The target is a GCN5-related N-acetyltransferase from Actinomycetes.

Target sequence: MTIAAMAFTIRVAVPDDFTAVGEVTVRAYLSGGHLHEGSTYVQTLADASRRAEGAELWVAADDADGRVLGTVTFAAPGTPFHEIAEAGEADVRMLAVDPAAQGQGIGEALMVRCLERARALGLTGVALSTQPSMRAAHRVYERLGFVRVPERDWQPMPGIDLLAYRRDLTEPEPAA

Starting minibinder sequence: MTKEEVIKFIKENLDLPRGFEEDAIALLNELDDEEDKREFLRNHIEFKLKKAERERKREEKRR

Structure prediction before any mutation:
Amino acid sequence: MTIAAMAFTIRVAVPDDFTAVGEVTVRAYLSGGHLHEGSTYVQTLADASRRAEGAELWVAADDADGRVLGTVTFAAPGTPFHEIAEAGEADVRMLAVDPAAQGQGIGEALMVRCLERARALGLTGVALSTQPSMRAAHRVYERLGFVRVPERDWQPMPGIDLLAYRRDLTEPEPAA
Amino acid sequence: MTKEEVIKFIKENLDLPRGFEEDAIALLNELDDEEDKREFLRNHIEFKLKKAERERKREEKRR
């Protein structure tokens, strides 16, 4: 038997987390080349409070000291951040893992929590969109059973392509 | 079109959820070129129309 302590806990963000959530989100996007430093969209990414008011904002917090290691925004149908997803689906947005904490399963754990939440709400799926350059995120999505839905791909602005993924939840979760 | 005119069009015609509308407006503020602003608006309109058509087709299959 291997004793493995979870290095982090997934939980709902509280206001004391918001500055750190914003900082982690911006660091992750800048480090991955998805955003350049001169972008005014940086301020929008950093604003965690609006996400928490309009969606479920979650963090992965370090068990040792409570530091925010990663974050994701989960939007149920009918809420302000729900638009990429379609009927019966949750919309998952702005998954980010602190670059210093990558490679430890944090992004996958956040996404597993999103799938669990969607099942608890009785939803039939989870949808998201992501840039082609976010290759590590693509691998996480594929491991978790997300599949491409190319008919939903689009370009919100010149130079930004968004590729759509969907995870079907209409089957019971299989045993391990 | 000015940025103000595009913002007005978005708010009055696209019926975006508040968070998505806020994101769209924040992205629009990055654009100064007229063709880029037109492409931005065209792409958002097209996205909404294509989404509505997929939802309509799914509703037809459930009947």
């Amino acid at each position: 038997m291997t004793i493995a302590a979870m290095a982090f806990t997934i939980r709902v963000a509280v206001p004391d987390d918001f500055t750190a959530v914003g900082e982690v989100t911006v660091r992750a996007y800048l480090s991955g080349g998805h955003l350049h430093e001169g972008s005014t969209y940086v301020q929008t990414l950093a604003d965690a409070s609006r996400r928490a008011e309009g969606a479920e904002l979650w963090v992965a917090a370090d068990d040792a000291d409570g530091r925010v290691l990663g974050t994701v925004t989960f939007a149920a149908p009918g809420t302000p951040f729900h638009e990429i997803a379609e009927a019966g689906e949750a919309d998952v947005r702005m998954l980010a893992v602190d670059p210093a904490a990558q490679g430890q399963g944090i992004g996958e754990a956040l996404m597993v929590r999103c799938l669990e939440r969607a099942r608890a709400l009785g939803l039939t799926g989870v949808a998201l969109s992501t840039q082609p350059s976010m290759r590590a995120a693509h691998r996480v999505y594929e491991r978790l059973g997300f599949v491409r839905v190319p008919e939903r791909d689009w370009q919100p602005m010149p130079g930004i392509d968004l590729l759509a993924y969907r995870r079907d939840l209409t089957e019971p979760e299989p045993a391990a | 079109m000015t940025k103000e005119e595009v913002i007005k069009f978005i708010k009055e015609n696209l019926d975006l959820p508040r968070g998505f509308e806020e994101d769209a407006i924040a992205l629009l503020n990055e654009l100064d070129d007229e063709e880029d602003k037109r492409e931005f608006l065209r792409n958002h309109i097209e996205f909404k129309l294509k989404k509505a058509e997929r939802e309509r087709k799914r509703e037809e299959k459930r009947r």

Every structure and every effect on binding described here comes from computation, not from measurement.

## Candidate 1: positions 30 and 54

Mutating the binder's Glu30 to Pro and Arg54 to Leu gives a large predicted loss, and the starting design remains the incumbent. No reliable binding arrangement emerges. Glu30, in the second helix, ordinarily hydrogen-bonds to the target's Ser39, Thr40 and Tyr41, while Arg54, in the third, forms a salt bridge with the target's Glu86. Neither replacement side chain can make such bonds, and proline may also distort the helix.

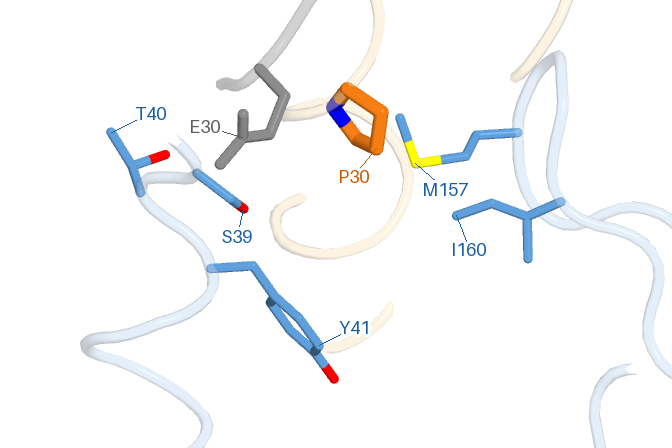
Glu30 to Pro, overlaid on the incumbent's pose near the target's Ser39, Thr40 and Tyr41, with the old side chain gray, the new one orange and target residues blue. Here and below, any dashes link polar atoms that lie close in one sampled model; some don't hold up in repeat predictions, and the text doesn't count them.

## Candidate 2: positions 26 and 27

Ala26 to His with Leu27 to Phe produces a large predicted loss, leaving the binder's placement uncertain. In the incumbent, both second-helix residues rest against the target's Tyr41, and Leu27 also meets the target's Met157. Rings may be too bulky for this patch, though either mutation could be responsible.

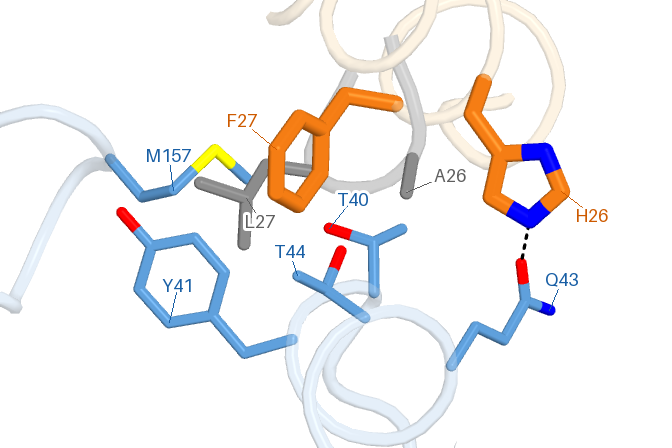
Ala26 to His and Leu27 to Phe, beside the target's Tyr41, Thr44 and Met157.

## Candidate 3: positions 37 and 47

Lys37 to Ile and Phe47 to Tyr bring a predicted gain, and this candidate becomes the incumbent. Both lie in the third helix, but position 37 has no lasting target contact in either form. Tyr47 preserves the ring's packing against the target's Glu83, Ile84 and Trp154 while adding hydrogen bonds to the side chain and backbone of Glu83. Its hydroxyl is the likelier source of the gain, although the mutations are not tested separately.

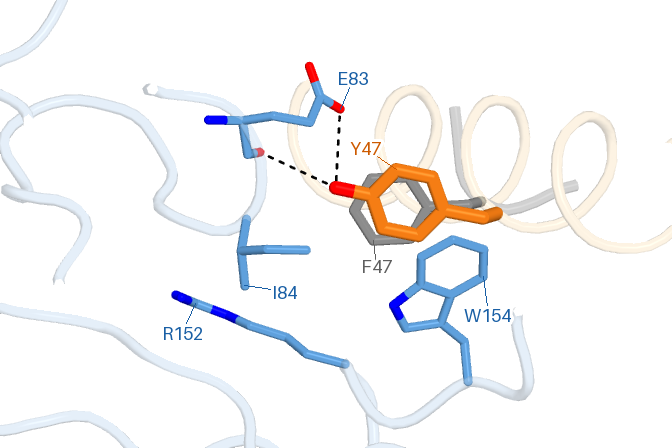
Phe47 to Tyr, with the target's Glu83, Ile84 and Trp154.

## Candidate 4: positions 21 and 24

With Glu21 to Leu and Ala24 to Gln, the result is a predicted gain, and both second-helix mutations pass into the incumbent. Their own contacts explain little: position 21 stays clear of the target, and Gln24 only grazes its Trp154 and Pro156.

Elsewhere, the binder's Leu16 now meets the target's Glu83, and the binder's Gly19 backbone bonds to the target's Arg50. The binder's Phe40 and Tyr47 stop packing on the target's Met157 and Ile84, respectively. The binder may be seated a little differently.

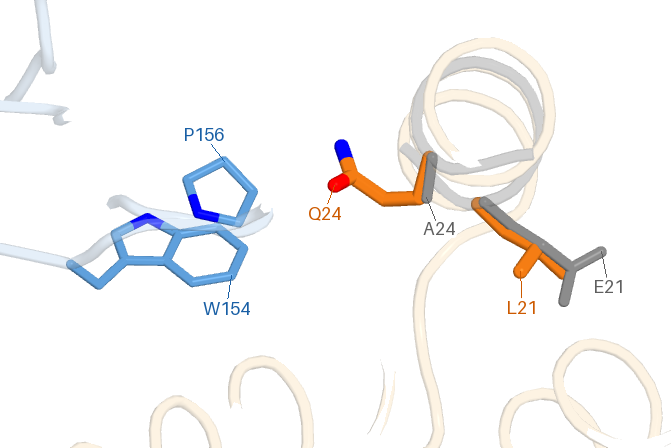
Ala24 to Gln and Glu21 to Leu, shown with the target's Trp154 and Pro156.

## Candidate 5: positions 20 and 31

Phe20 to Val, paired with Leu31 to Phe, leads to a predicted loss, so neither is kept. From the second helix, Phe20 spans the target's Glu83, Ile84, Arg93 and Trp154. Valine retains the backbone bond to the target's Pro80 but packs only on its Phe81 and Glu83. Loop position 31 touches the target's Met157 either way, which suggests that the shorter reach of Val20 is the main cost.

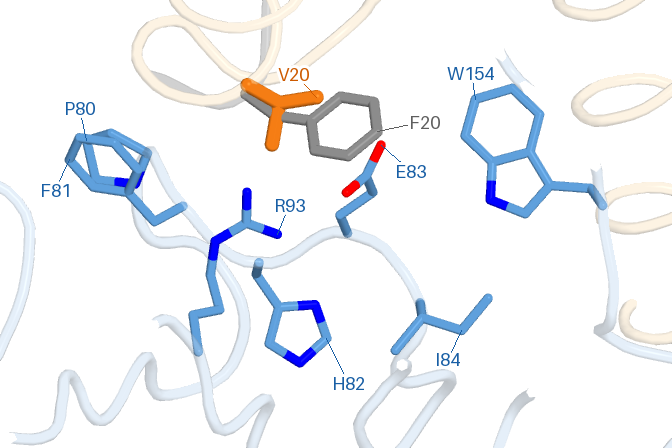
Phe20 to Val, among the target's Pro80, Phe81, Glu83, Ile84, Arg93 and Trp154.

## Candidate 6: positions 26 and 27

Changing Ala26 to Glu and Leu27 to Glu causes a large predicted loss, with no dependable model of the complex. The incumbent's nonpolar side chains here cover the target's Tyr41, Thr44 and Met157. Burying carboxylates against this uncharged surface would probably strip them of water with little compensation.

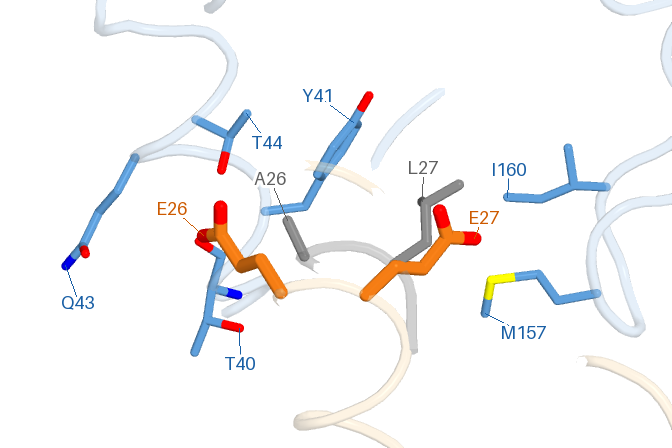
Ala26 to Glu and Leu27 to Glu, overlaid on the incumbent's pose near the target's Tyr41, Thr44 and Met157.

## Candidate 7: positions 27 and 30

For Leu27 to Phe with Glu30 to Thr, the predicted loss is large, and the binder's position is again unresolved. Phenylalanine may crowd the target's Tyr41 and Met157, as suspected in candidate 2. Threonine, short and ill suited to helices, may also fail to replace the glutamate's bonds to the target's Ser39, Thr40 and Tyr41.

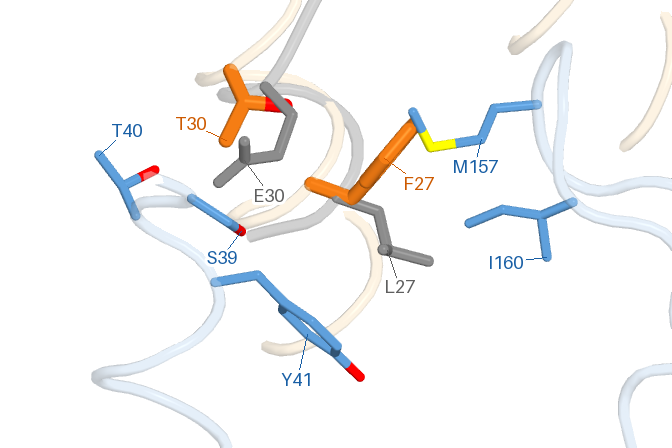
Leu27 to Phe and Glu30 to Thr, overlaid on the incumbent's pose near the target's Ser39, Thr40, Tyr41 and Met157.

## Candidate 8: positions 15 and 36

Asp15 to Thr and Asp36 to Ala leave predicted binding essentially unchanged, and the incumbent stands. Loop position 15 skims the target's Glu83 with either residue. In the third helix, Ala36 packs on the target's Pro158 as aspartate does, so neither negative charge appears necessary.

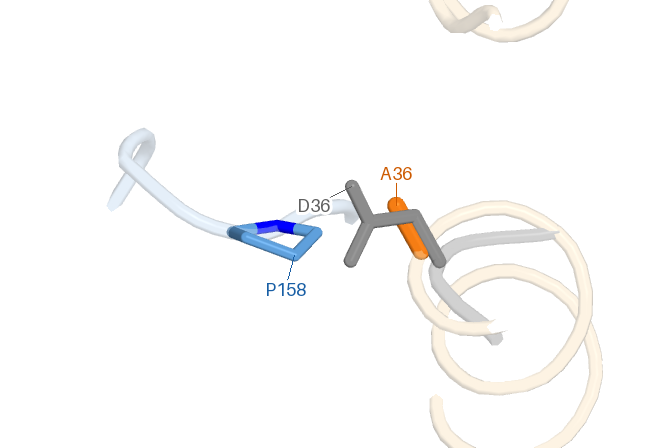
Asp36 to Ala, next to the target's Pro158.

## Candidate 9: positions 27 and 54

Leu27 to Ile together with Arg54 to Ala yields a predicted loss and is set aside. Isoleucine maintains contact with the target's Tyr41 and Met157. Alanine, however, gives up the salt bridge to the target's Glu86 and the bond to its Glu151 backbone. The binder's Lys50 picks up bonds to the backbones of the target's Glu151 and Asp153, apparently without making up the difference. Losing the arginine is the more evident cost, though isoleucine's branching could contribute.

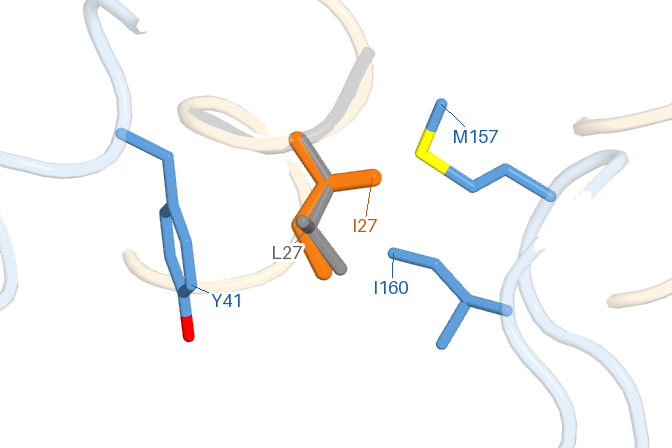
Leu27 to Ile, with the target's Tyr41, Met157 and Ile160.

## Candidate 10: positions 24 and 27

Combining Gln24 to Leu with Leu27 to Phe results in a large predicted loss. Leu24 drops glutamine's faint contact with the target. Phe27 still packs on the target's Tyr41 and Met157, but the binder's distant Tyr47 loses its bonds and packing with the target's Glu83. The larger ring may shift the whole binder. Every candidate so far with Phe27 fares badly, albeit always alongside another mutation.

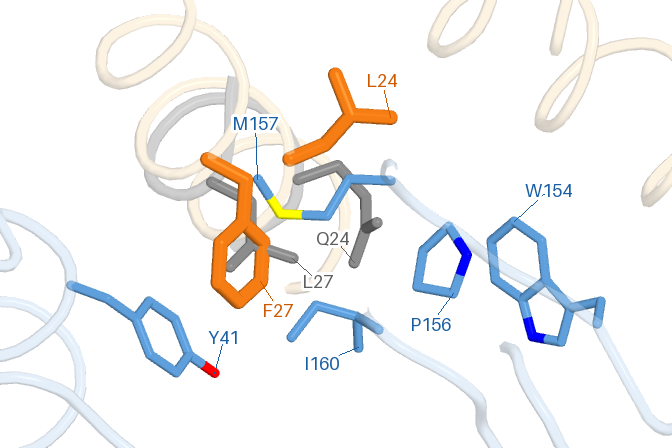
Leu27 to Phe and Gln24 to Leu, near the target's Tyr41, Trp154, Pro156 and Met157.

## Candidate 11: positions 39 and 47

Glu39 to Phe and Tyr47 to His are together predicted to be neutral, and are not adopted. Histidine keeps a hydrogen bond to the target's Glu83 and packing on its Trp154, but loses the bond to the Glu83 backbone. In the same helix, Phe39 turns a glancing contact into packing on the target's Gln155, Met157 and Pro158. Either a polar ring suffices at position 47, or the two effects cancel.

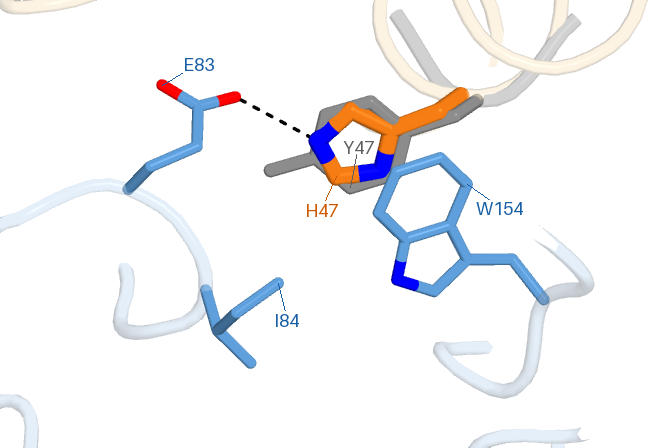
Tyr47 to His, with the target's Glu83, Ile84 and Trp154.

## Candidate 12: positions 22 and 30

Predicted binding holds level with Glu22 to Gln and Glu30 to Gln, so the incumbent stays. In the second helix, Gln22 trades a salt bridge with the target's Arg50 for a hydrogen bond and packing. Gln30 keeps only the bond to the target's Ser39. Neutral amides seem adequate at both sites.

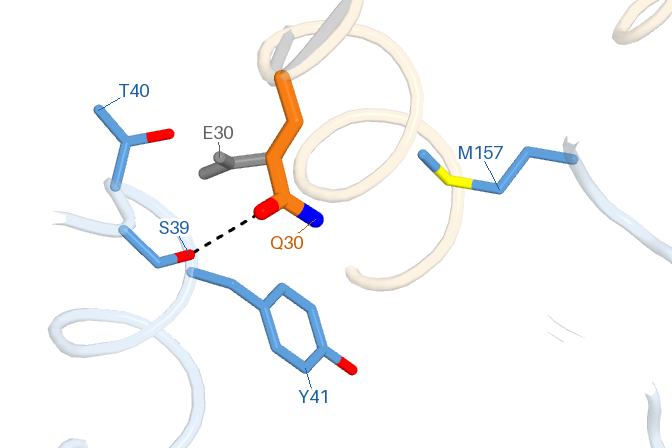
Glu30 to Gln, beside the target's Ser39, Thr40 and Tyr41.

## Candidate 13: positions 19 and 30

Gly19 to Tyr with Glu30 to Asn makes no appreciable predicted difference and is not retained. Tyr19, early in the second helix, preserves the backbone bonds to the target's Arg50 and Pro80, packs on those residues and its Glu53, Gly54 and Phe81, and bonds to Glu53. Asn30 still bonds to the target's Ser39 and Thr40. The broader contact brings no net benefit, perhaps because Asn30 no longer reaches the target's Tyr41.

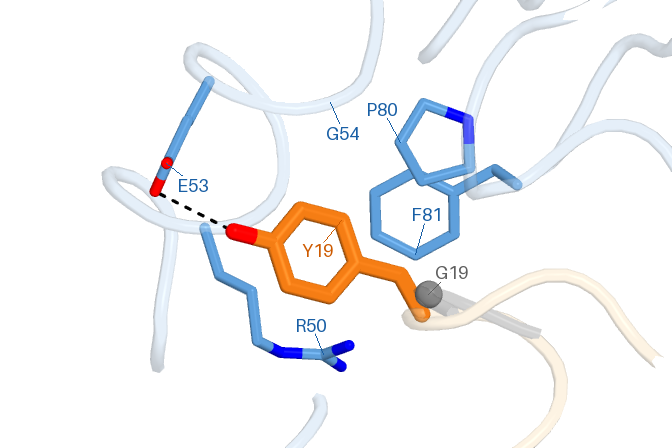
Gly19 to Tyr, among the target's Arg50, Glu53, Gly54, Pro80 and Phe81.

## Candidate 14: positions 22 and 43

Glu22 to Gln and Asn43 to Gln give neither a predicted gain nor a loss, leaving the incumbent in place. Gln22 again hydrogen-bonds to the target's Arg50. In the third helix, Gln43 packs on the target's Gln155 instead of bonding to its backbone, suggesting that this bond is dispensable.

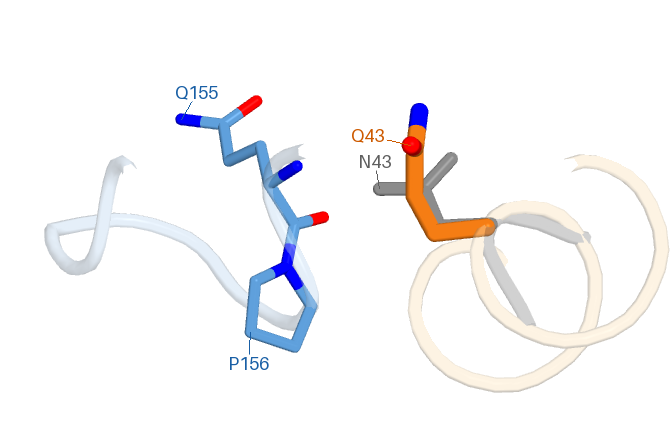
Asn43 to Gln, near the target's Gln155 and Pro156.

## Candidate 15: positions 30 and 40

From Glu30 to Ser and Phe40 to Leu comes a large predicted loss. Serine makes none of the glutamate's hydrogen bonds and only brushes the target's Thr40 and Met157. Third-helix position 40 touches the target lightly in either form. Serine is probably too short to secure this end of the interface, although removing Phe40 could also disturb the binder's own packing.

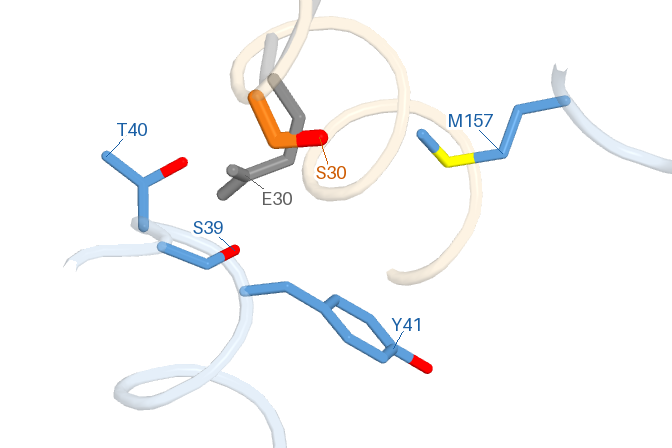
Glu30 to Ser, with the target's Ser39, Thr40, Tyr41 and Met157.

## Candidate 16: positions 15 and 30

After Asp15 to Arg and Glu30 to Asp, predicted binding is much the same, and the incumbent is kept. Arg15 makes no stable target contact. Asp30, though shorter than glutamate, reproduces its bonds to the target's Ser39 and Thr40 and to the backbone of Tyr41. Together with the tolerated amides, this suggests that position 30 needs hydrogen bonding more than charge.

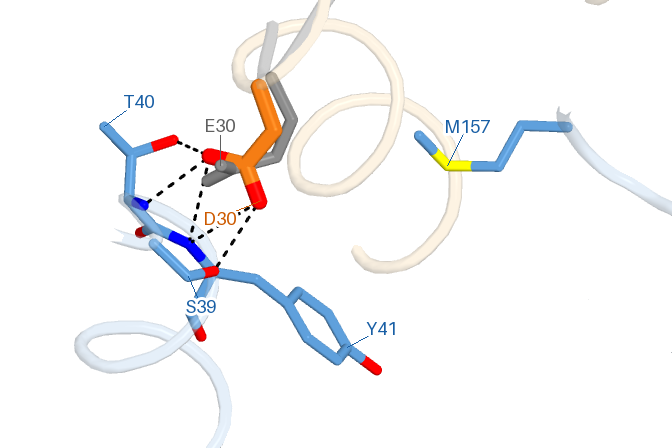
Glu30 to Asp, beside the target's Ser39, Thr40 and Tyr41.

## Candidate 17: positions 24 and 44

Gln24 to Leu and His44 to Leu incur a predicted loss and are discarded. In the incumbent, third-helix His44 packs on the target's Trp154 and Pro156, which Gln24 also grazes. Both leucines reach only Trp154, and the binder's Phe20 loses contact with that tryptophan. Shape may matter more here than added hydrophobicity, but neither mutation is isolated.

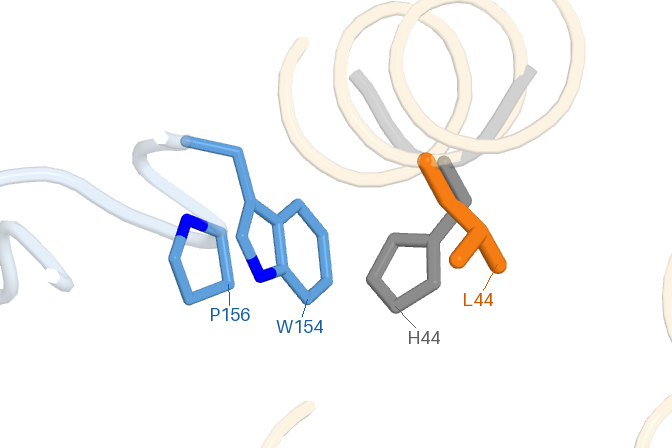
His44 to Leu, next to the target's Trp154 and Pro156.

## What the predictions favor

The best design is candidate 4, which carries Glu21 to Leu, Ala24 to Gln, Lys37 to Ile and Phe47 to Tyr. It shows a large predicted gain over the start, with a confidently modelled interface.

Final sequence: MTKEEVIKFIKENLDLPRGFLEDQIALLNELDDEEDIREFLRNHIEYKLKKAERERKREEKRR

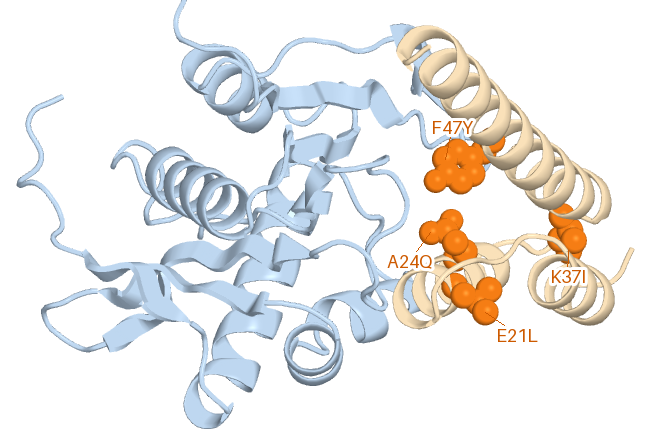
The whole final complex, with the target pale blue, the binder pale orange and side chains that differ from the start as orange spheres.

Because mutations always come in pairs, preferences at single positions are inferences. Around the target's Glu83 and Trp154, the predictions favor a large aromatic residue at binder position 20 and a hydrogen-bonding ring such as tyrosine at 47, with His44 and Gln24 retained nearby. Against the target's Tyr41 and Met157, they favor a small residue at binder position 26 and leucine at 27. Binder position 30 suits an acid or amide that can bond to the target's Ser39, and position 54 suits arginine facing the target's Glu86. Near the target's Arg50, binder position 22 accepts glutamate or glutamine, while the salt bridges from the binder's Asp23 to the target's Arg50 and Arg93 remain untested.

Binder positions 15, 19, 36, 39 and 43 appear more permissive. The predictions argue against rings or acids at 26 and 27, proline or short hydroxyl side chains at 30, a smaller residue at 20, leucine at 24 and 44, and nonpolar replacements for Arg54.